The Ig-like V-type domain of human CD160 poses a mixed chemical problem: an antibody must satisfy exposed strand backbone, cover aromatic and aliphatic side chains, and accommodate a loop with opposite charges side by side.

Target: GCINITSSASQEGTRLNLICTVWHKKEEAEGFVVFLCKDRSGDCSPETSLKQLRLKRDPGIDGVGEISSQLMFTISQVTPLHSGTYQCCARSQKSGIRLQGHFFSILFT

Starting Fv: VH: QVQLVQSGAEVKKPGSSVKVSCKASGGPFVLLEFSWVRQAPGQGLEYLGEVAFKHGMANYNKKFKGRVTITADKSTSTAYMELSSLRSEDTAVYYCARLGEIISFKGKDFGYWGQGTMVTVSS VL: DVVMTQSPLSLPVTLGQPASISCRSSQSFPSSSAGYGLNWFQQRPGQSPRRLIYKVSNRDSGVPDRFSGSGSGTDFTLKISRVEAEDVGVYYCMQEFGYPITFGQGTKLEIK

The predicted pose of the binder on its target:
């Protein structure tokens, strides 16, 4: 329905933060397990082993939605081994609903 | 210079299928993902789905409910989109495009689009 | 799906004057250090679309500085500070916040 998963990134020199965000309407709040996969060979697998940090909730802008989960996956020094195609994914702990985001790529040349 | 070169125009009958190709050259496309977008005459843009060359798997716009199949062939740097059970409302220019986000450290990401492939569905 | 709504759909502009195109999303996404996946495309008559702006405000390579993007939350704007004859075409916003990617309806810019 109105539940979406998005990806975003921030870059500072060789440090790269990959951020997966699950959005929902306030009346549809439920918990999600969020994860990131690299070079998919199955249903959003294999998962990366990147260090992750749960970010504080952002209430969003009125009338549209709020964040149920936002996770940041950190690469402190990006190397050619990090090059690949990634996808943010989530699974609802309550309903079992699965979310898959767009593919995005890291290209370290 | 990255180029996306698509196969030529097609005229199809309702109920048949069409397969459009998109050959990429001039860049490191094995690590990239490509999207397919269509544009009916005089209309806006509509997203069909995407494929990543790295793993060959695709994501689809659910609106097309199994009518679209998107694949990639790494050995030829070519992506494909096949649309089945064609209807007259599928008449459109079909584009391959680089729409996905690339995080690049020494190169530039450019918004690349193929030249488009006109698919006409008529009896 | 996230719905993107553009206004105006038709934009006649006098050469040398500014132009502004609005794009609103049906779903708000938070501000983050990585920005938003909101992009703007230009399609000149008879041509494939061309990306102008990515992540709300970043100009693509080769895009003149008279084009700028801004916005947050649900409201995003493309501005052309001084319209030139070559700017004629249809402009689309595109969101990649959620899946699938969706586009606004397009804004046809014409010289009057």
């Amino acid at each position: 329905g109105c539940i979406n998963i998005t990806s975003s990134a921030s870059q500072e020199g060789t440090r790269l933060n990959l951020i997966c965000t699950v959005w929902h309407k306030k009346e549809e709040a439920e918990g999600f397990v969020v994860f990131l996969c690299k070079d998919r060979s199955g249903d959003c697998s294999p998962e990366t082993s990147l260090k992750q940090l749960r970010l504080k909730r952002d209430p969003g802008i009125d009338g549209v939605g709020e964040i149920s989960s936002q996770l940041m996956f950190t690469i402190s020094q990006v190397t050619p081994l990090h090059s690949g195609t990634y996808q943010c994914c989530a699974r609802s702990q309550k309903s079992g609903i699965r979310l898959q985001g767009h593919f995005f790529s890291i290209l370290f040349t | 210079q990255v180029q996306l070169v698509q196969s030529g125009a097609e005229v199809k009958k309702p109920g048949s299928s069409v397969k459009v190709s998109c050959k990429a050259s001039g860049g490191p496309f094995v690590l990239l993902e490509f999207s397919w977008v269509r544009q009916a005459p005089g209309q806006g843009l509509e997203y069909l789905g995407e494929v990543a060359f790295k793993h060959g798997m695709a994501n689809y716009n659910k609106k097309f409910k199994g009518r679209v199949t998107i694949t990639a062939d790494k050995s030829t740097s070519t992506a494909y989109m096949e649309l089945s059970s064609l209807r007259s409302e599928d008449t459109a220019v079909y584009y391959c495009a680089r729409l996905g986000e690339i995080i690049s450290f020494k190169g530039k990401d450019f918004g690349y689009w193929g030249q488009g492939t006109m698919v006409t569905v008529s009896s | 799906d996230v719905v993107m709504t553009q206004s105006p759909l038709s934009l006649p502009v006098t050469l040398g004057q500014p132009a502004s195109i609005s794009c609103r999303s049906s779903q708000s996404f938070p501000s983050s250090s990585a920005g938003y996946g909101l992009n703007w495309f230009q399609q000149r008559p008879g041509q494939s679309p061309r990306r102008l702006i990515y992540k709300v405000s970043n100009r693509d390579s080769g895009v003149p500085d008279r084009f700028s993007g801004s916005g947050s939350g649900t409201d995003f704007t493309l501005k052309i500070s001084r319209v030139e004859a070559e700017d004629v075409g249809v402009y689309y916003c595109m969101q990649e916040f959620g899946y699938p990617i969706t586009f606004g309806q397009g804004t046809k810019l014409e010289i009057k």

All structures and effects on binding here come from computational prediction, not measurement. Numbering is sequential along each chain. Binder residues carry a VH or VL prefix, and unprefixed residues belong to CD160.

## Step 1: VL E96S

After VL E96S, how well does this Fv bind? Better than the starting design, by prediction, so it becomes the running best.

Both side chains only graze His102 from CDR-L3, and VH His55 loses contact with Thr85. These contacts do not explain the gain, although serine may avoid the cost of partly burying a charge.

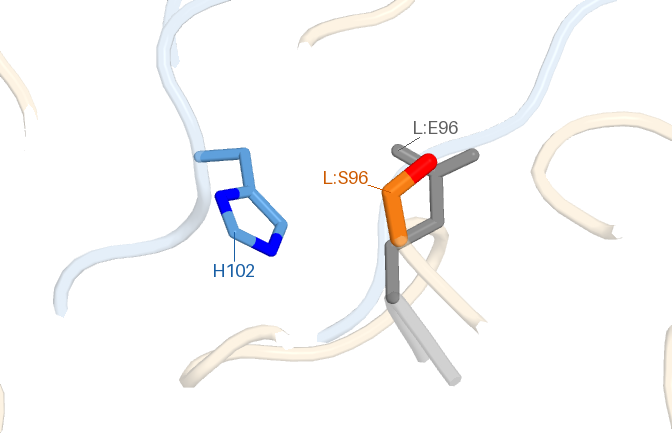
VL E96S beside His102, with the old side chain gray, the new one orange and target residues blue. Only one of the repeated predictions is pictured each time, with dashes for its possible hydrogen bonds; the text counts only contacts that most of the models share.

## Step 2: VH I102V

Is it correct that VH I102V outperforms the running best? No; predicted binding is on par, and isoleucine stays.

In CDR-H3, isoleucine rests against Leu107, whereas valine, one carbon smaller, only brushes Leu107 and Ser105. The salt bridge from VH Lys54 to Asp39 disappears, perhaps offset by a new backbone hydrogen bond from VL Tyr99 to Asn4.

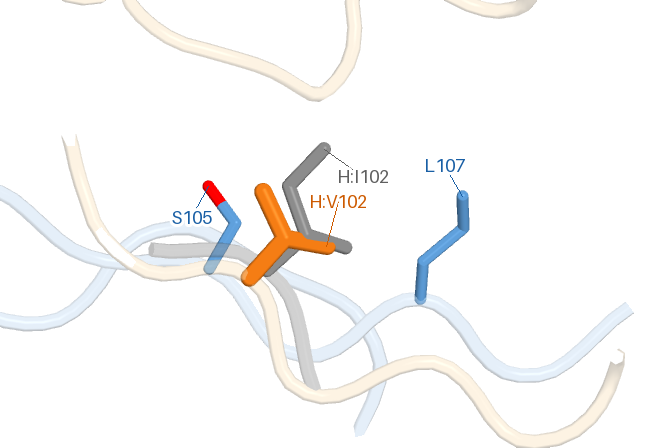
VH I102V with Ser105 and Leu107.

## Step 3: VH K54M

Consider VH K54M. Does it raise, lower or preserve binding? It is expected to preserve it, and lysine stays.

This CDR-H2 position gives up its salt bridge to Asp39, but methionine still touches that residue and also reaches Thr85. The charge pair appears replaceable.

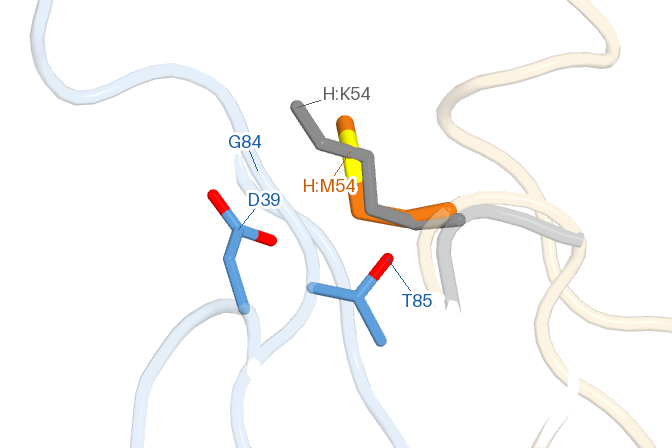
VH K54M with Asp39, Gly84 and Thr85.

## Step 4: VH E33L

True or false: VH E33L would cost some binding? True, the prediction is a loss, and the mutation is dropped.

Glutamate in CDR-H1 lies against Phe103 and hydrogen-bonds to Ser105. Leucine touches Phe103 and Phe104 but cannot make that bond, and VH His55 and VH Met57 lose contact with Arg40. Its branched bulk may shift how the heavy chain sits.

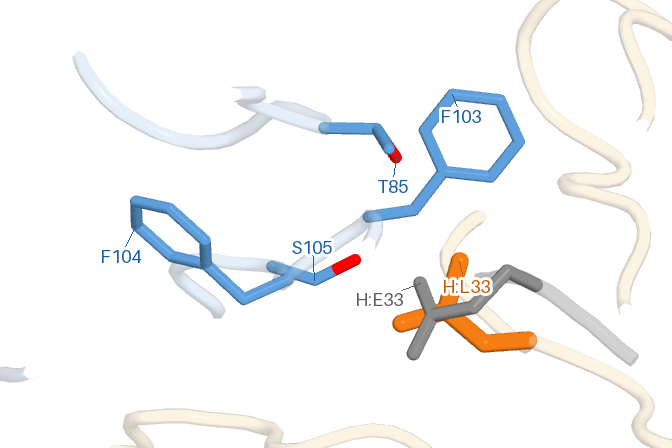
VH E33L with Phe103, Phe104 and Ser105.

## Step 5: VH E33A

Is the VH E33A variant a stronger binder than the running best? Yes, slightly stronger as modelled, and it is carried forward.

Alanine also forfeits the Ser105 bond, so that loss alone cannot explain leucine's result. It keeps the Phe103 contact, while VH Leu31 gains a backbone hydrogen bond to Thr85 and VH Leu32 meets Leu107. A small side chain may let the loop settle closer.

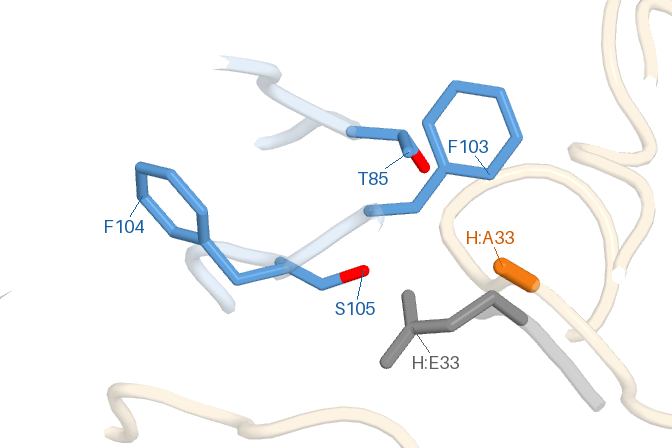
VH E33A with Thr85, Phe103 and Ser105.

## Step 6: VH F105I

True or false: VH F105I strengthens binding? False; computed binding is essentially unchanged, and phenylalanine remains.

Isoleucine at this CDR-H3 position loses Gln11 and Leu16 but keeps Val78, Phe108 and the main-chain hydrogen bond with Leu107. The ring's extra reach seems dispensable.

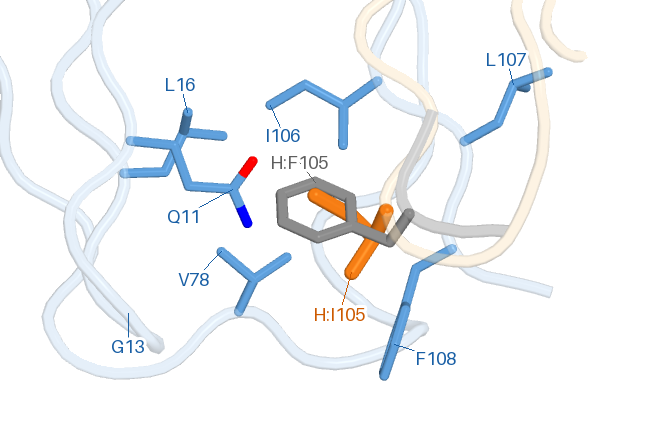
VH F105I with Gln11, Leu16, Val78, Leu107 and Phe108.

## Step 7: VH F110V

How well does the Fv bind after VH F110V? About as well as before, by prediction, so the running best stands.

Phenylalanine in CDR-H3 touches Leu107, while valine makes no lasting target contact. Gains elsewhere, including a hydrogen bond from VH Asn59 to Gln100, may compensate.

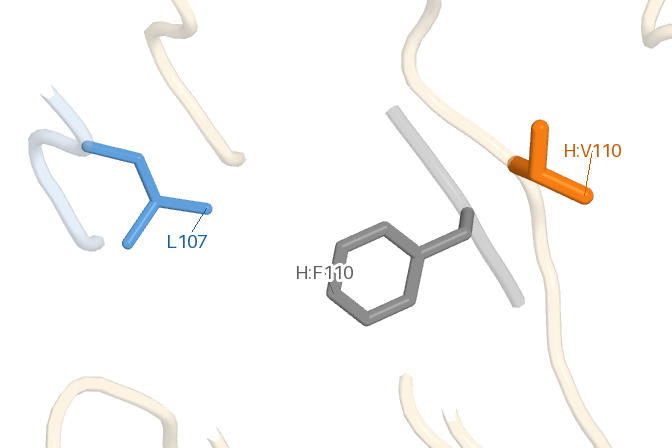
VH F110V with Leu107.

## Step 8: VH S104L

Is it fair to say that VH S104L outperforms the running best? No; modelled binding is level, and the mutation is not kept.

Serine in CDR-H3 only skims Leu107, and leucine packs against it. Several binder residues already reach Leu107, so further cover may add little.

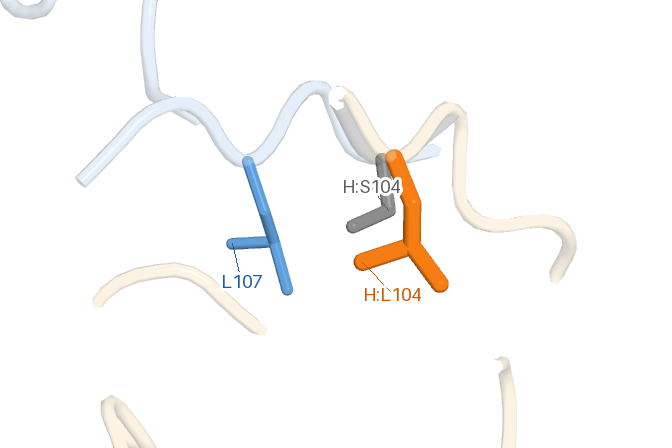
VH S104L with Leu107.

## Step 9: VH E101W+S104W

Consider VH E101W+S104W. Does binding rise, fall or hold? It is predicted to rise slightly, and both mutations join the running best.

In CDR-H3, VH Glu101 offers only a main-chain bond with Ser105. VH Trp101 keeps it, spreads across Ser7, Ser8, Ala9, His102 and Phe104, and hydrogen-bonds to His102. A broad ring with an NH donor plausibly suits this partly polar patch. VH Trp104 meanwhile lies against Leu107. Neither mutation is tested alone, so the credit belongs to the pair.

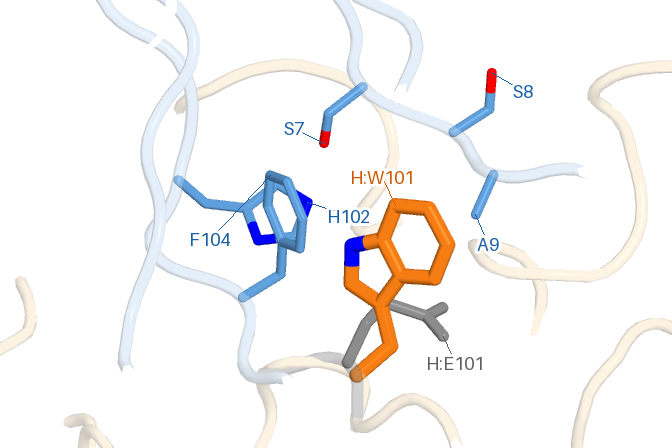
VH E101W with Ser7, Ser8, Ala9, His102 and Phe104.

## Step 10: VH H55S

True or false: VH H55S would sacrifice some binding? True, computed binding falls, and histidine stays.

From CDR-H2, histidine covers Asp39, Arg40 and Ser41, whereas serine scarcely reaches Arg40. VH Ala58 and VH Asn59 also lose their hydrogen bonds to Arg40, suggesting that the ring helps hold the two loops together.

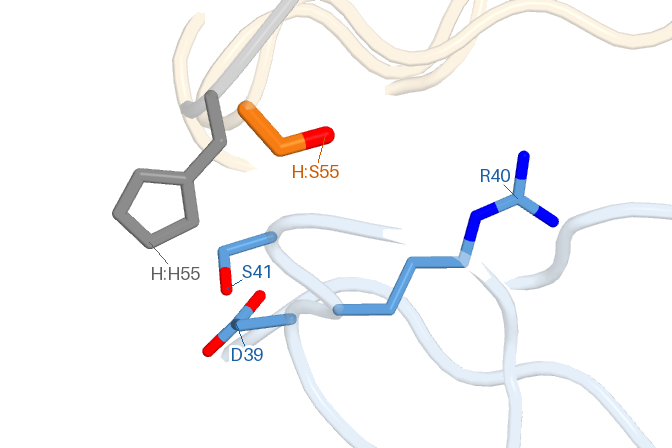
VH H55S with Asp39, Arg40 and Ser41.

## Step 11: VH M57Q

Does VH M57Q make a stronger binder than the running best? No, an equivalent one by prediction, so methionine remains.

Methionine in CDR-H2 runs along Arg40, Ser41 and Gly42. Glutamine, similar in length, keeps the first two contacts, so this polar loop apparently does not require a hydrophobic partner.

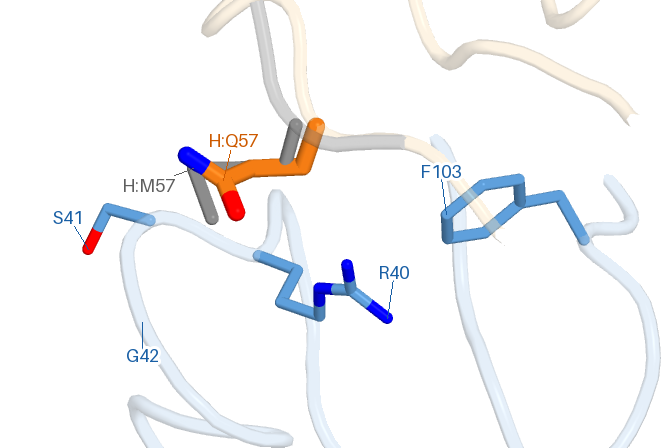
VH M57Q with Arg40, Ser41 and Gly42.

## Step 12: VH M57R+W104F

True or false: VH M57R+W104F strengthens binding? False; modelled binding weakens, and both are dropped.

VH Arg57 adds hydrogen bonds to Gln87 and the backbone of Arg40 and Gly42, but VH Ala58 loses its bond to Arg40. VH Phe104 trades Leu107 for Gln11, Leu16, Val78 and Phe108. Either mutation could be responsible, and new contacts evidently do not guarantee a gain.

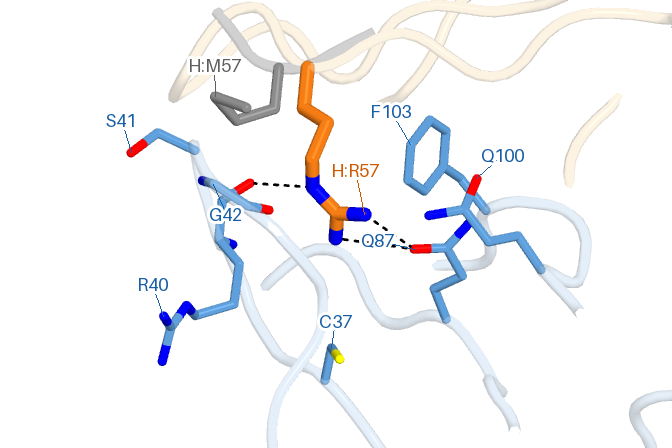
VH M57R with Arg40, Gly42 and Gln87.

## Step 13: VH H55Y

After VH H55Y, how well does the Fv bind? It is expected to bind about as well, and histidine is retained.

Tyrosine keeps Asp39 and Ser41, though not Arg40. Set beside serine's result, this suggests that a ring's bulk matters more than histidine's particular chemistry.

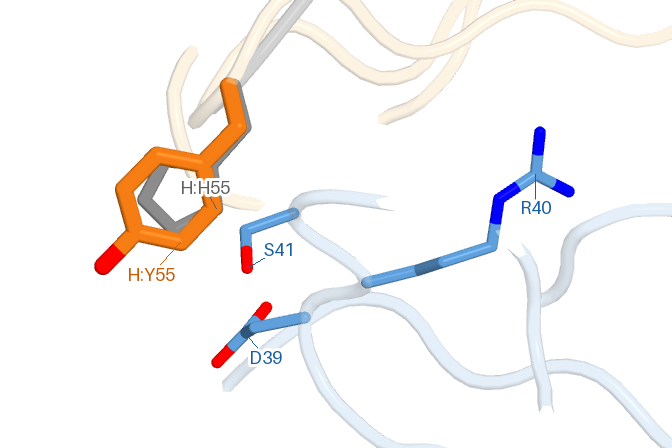
VH H55Y with Asp39, Arg40 and Ser41.

## Step 14: VH M57T

Is it correct that VH M57T beats the running best? No; predicted binding is comparable, and methionine stays.

Threonine loses Gly42 but still touches Arg40 and Ser41, and it hydrogen-bonds to the Arg40 backbone. A shorter neutral side chain seems sufficient.

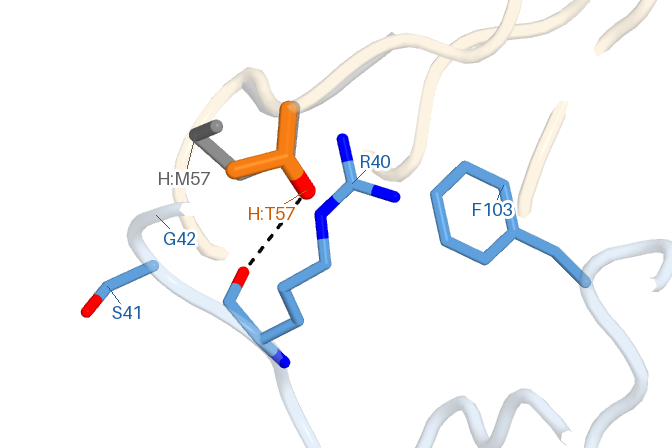
VH M57T with Arg40, Ser41 and Gly42.

## Step 15: VH M57R+W104R

Consider VH M57R+W104R. Does it raise, lower or preserve binding? It lowers computed binding, and neither mutation is kept.

VH Arg104 still touches Leu107, and VH Arg57 makes the same hydrogen bonds as in step 12, while VH Ala58 and VH Asn59 lose theirs to Arg40. A positive charge beside Arg40 is the common suspect, although M57R is never tested alone.

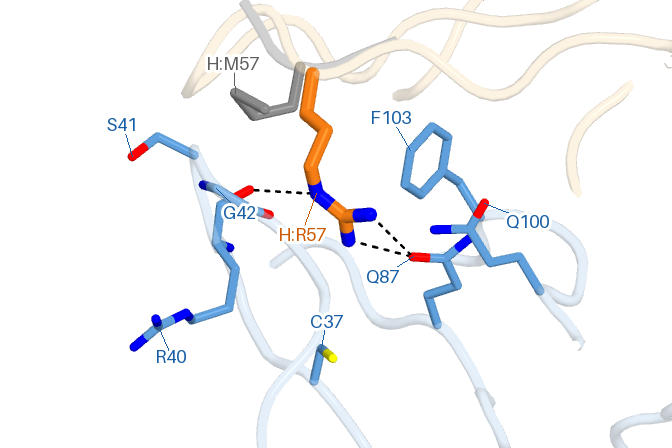
VH M57R with Arg40, Ser41, Gly42 and Gln87.

## Step 16: VH A33P

True or false: VH A33P would cost some binding? True, a loss is predicted, and alanine stays.

Proline keeps the Phe103 contact, but VH Leu31 leaves Leu107, VH His55 leaves Asp39, and VH Asn59 loses its bond to Arg40. Proline's constrained backbone may distort CDR-H1 and unsettle the neighboring loop.

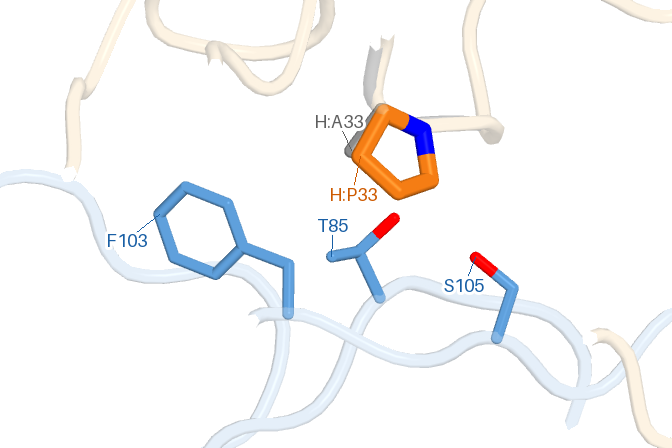
VH A33P with Thr85, Phe103 and Ser105.

## What CD160 wants from a binder

The overall best design, from step 9, combines VL E96S with VH E33A+E101W+S104W and is predicted to bind far better than the start.

Final Fv: VH: QVQLVQSGAEVKKPGSSVKVSCKASGGPFVLLAFSWVRQAPGQGLEYLGEVAFKHGMANYNKKFKGRVTITADKSTSTAYMELSSLRSEDTAVYYCARLGWIIWFKGKDFGYWGQGTMVTVSS VL: DVVMTQSPLSLPVTLGQPASISCRSSQSFPSSSAGYGLNWFQQRPGQSPRRLIYKVSNRDSGVPDRFSGSGSGTDFTLKISRVEAEDVGVYYCMQSFGYPITFGQGTKLEIK

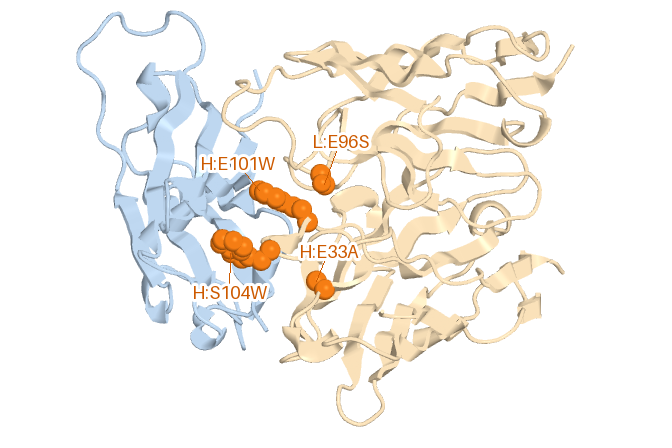
The final complex, with CD160 pale blue, the Fv pale orange and side chains that differ from the start as orange spheres.

The predictions favor a CDR-H3 that pairs its backbone with Ser105 and Leu107, with VH Ile103 against Ala9, Leu16 and Ile106, and tryptophans together at VH 101 and 104. Around His102 and Phe103, which VH Glu50 also engages, they favor small residues: serine at VL 96 and alanine at VH 33. At the loop from Asp39 to Gly42, they favor a ring at VH 55, a neutral side chain at VH 57, and intact hydrogen bonds from VH Ala58 and VH Asn59 to Arg40.

They disfavor leucine or proline at VH 33, serine at VH 55, and arginine at VH 57 combined with replacement of VH Trp104.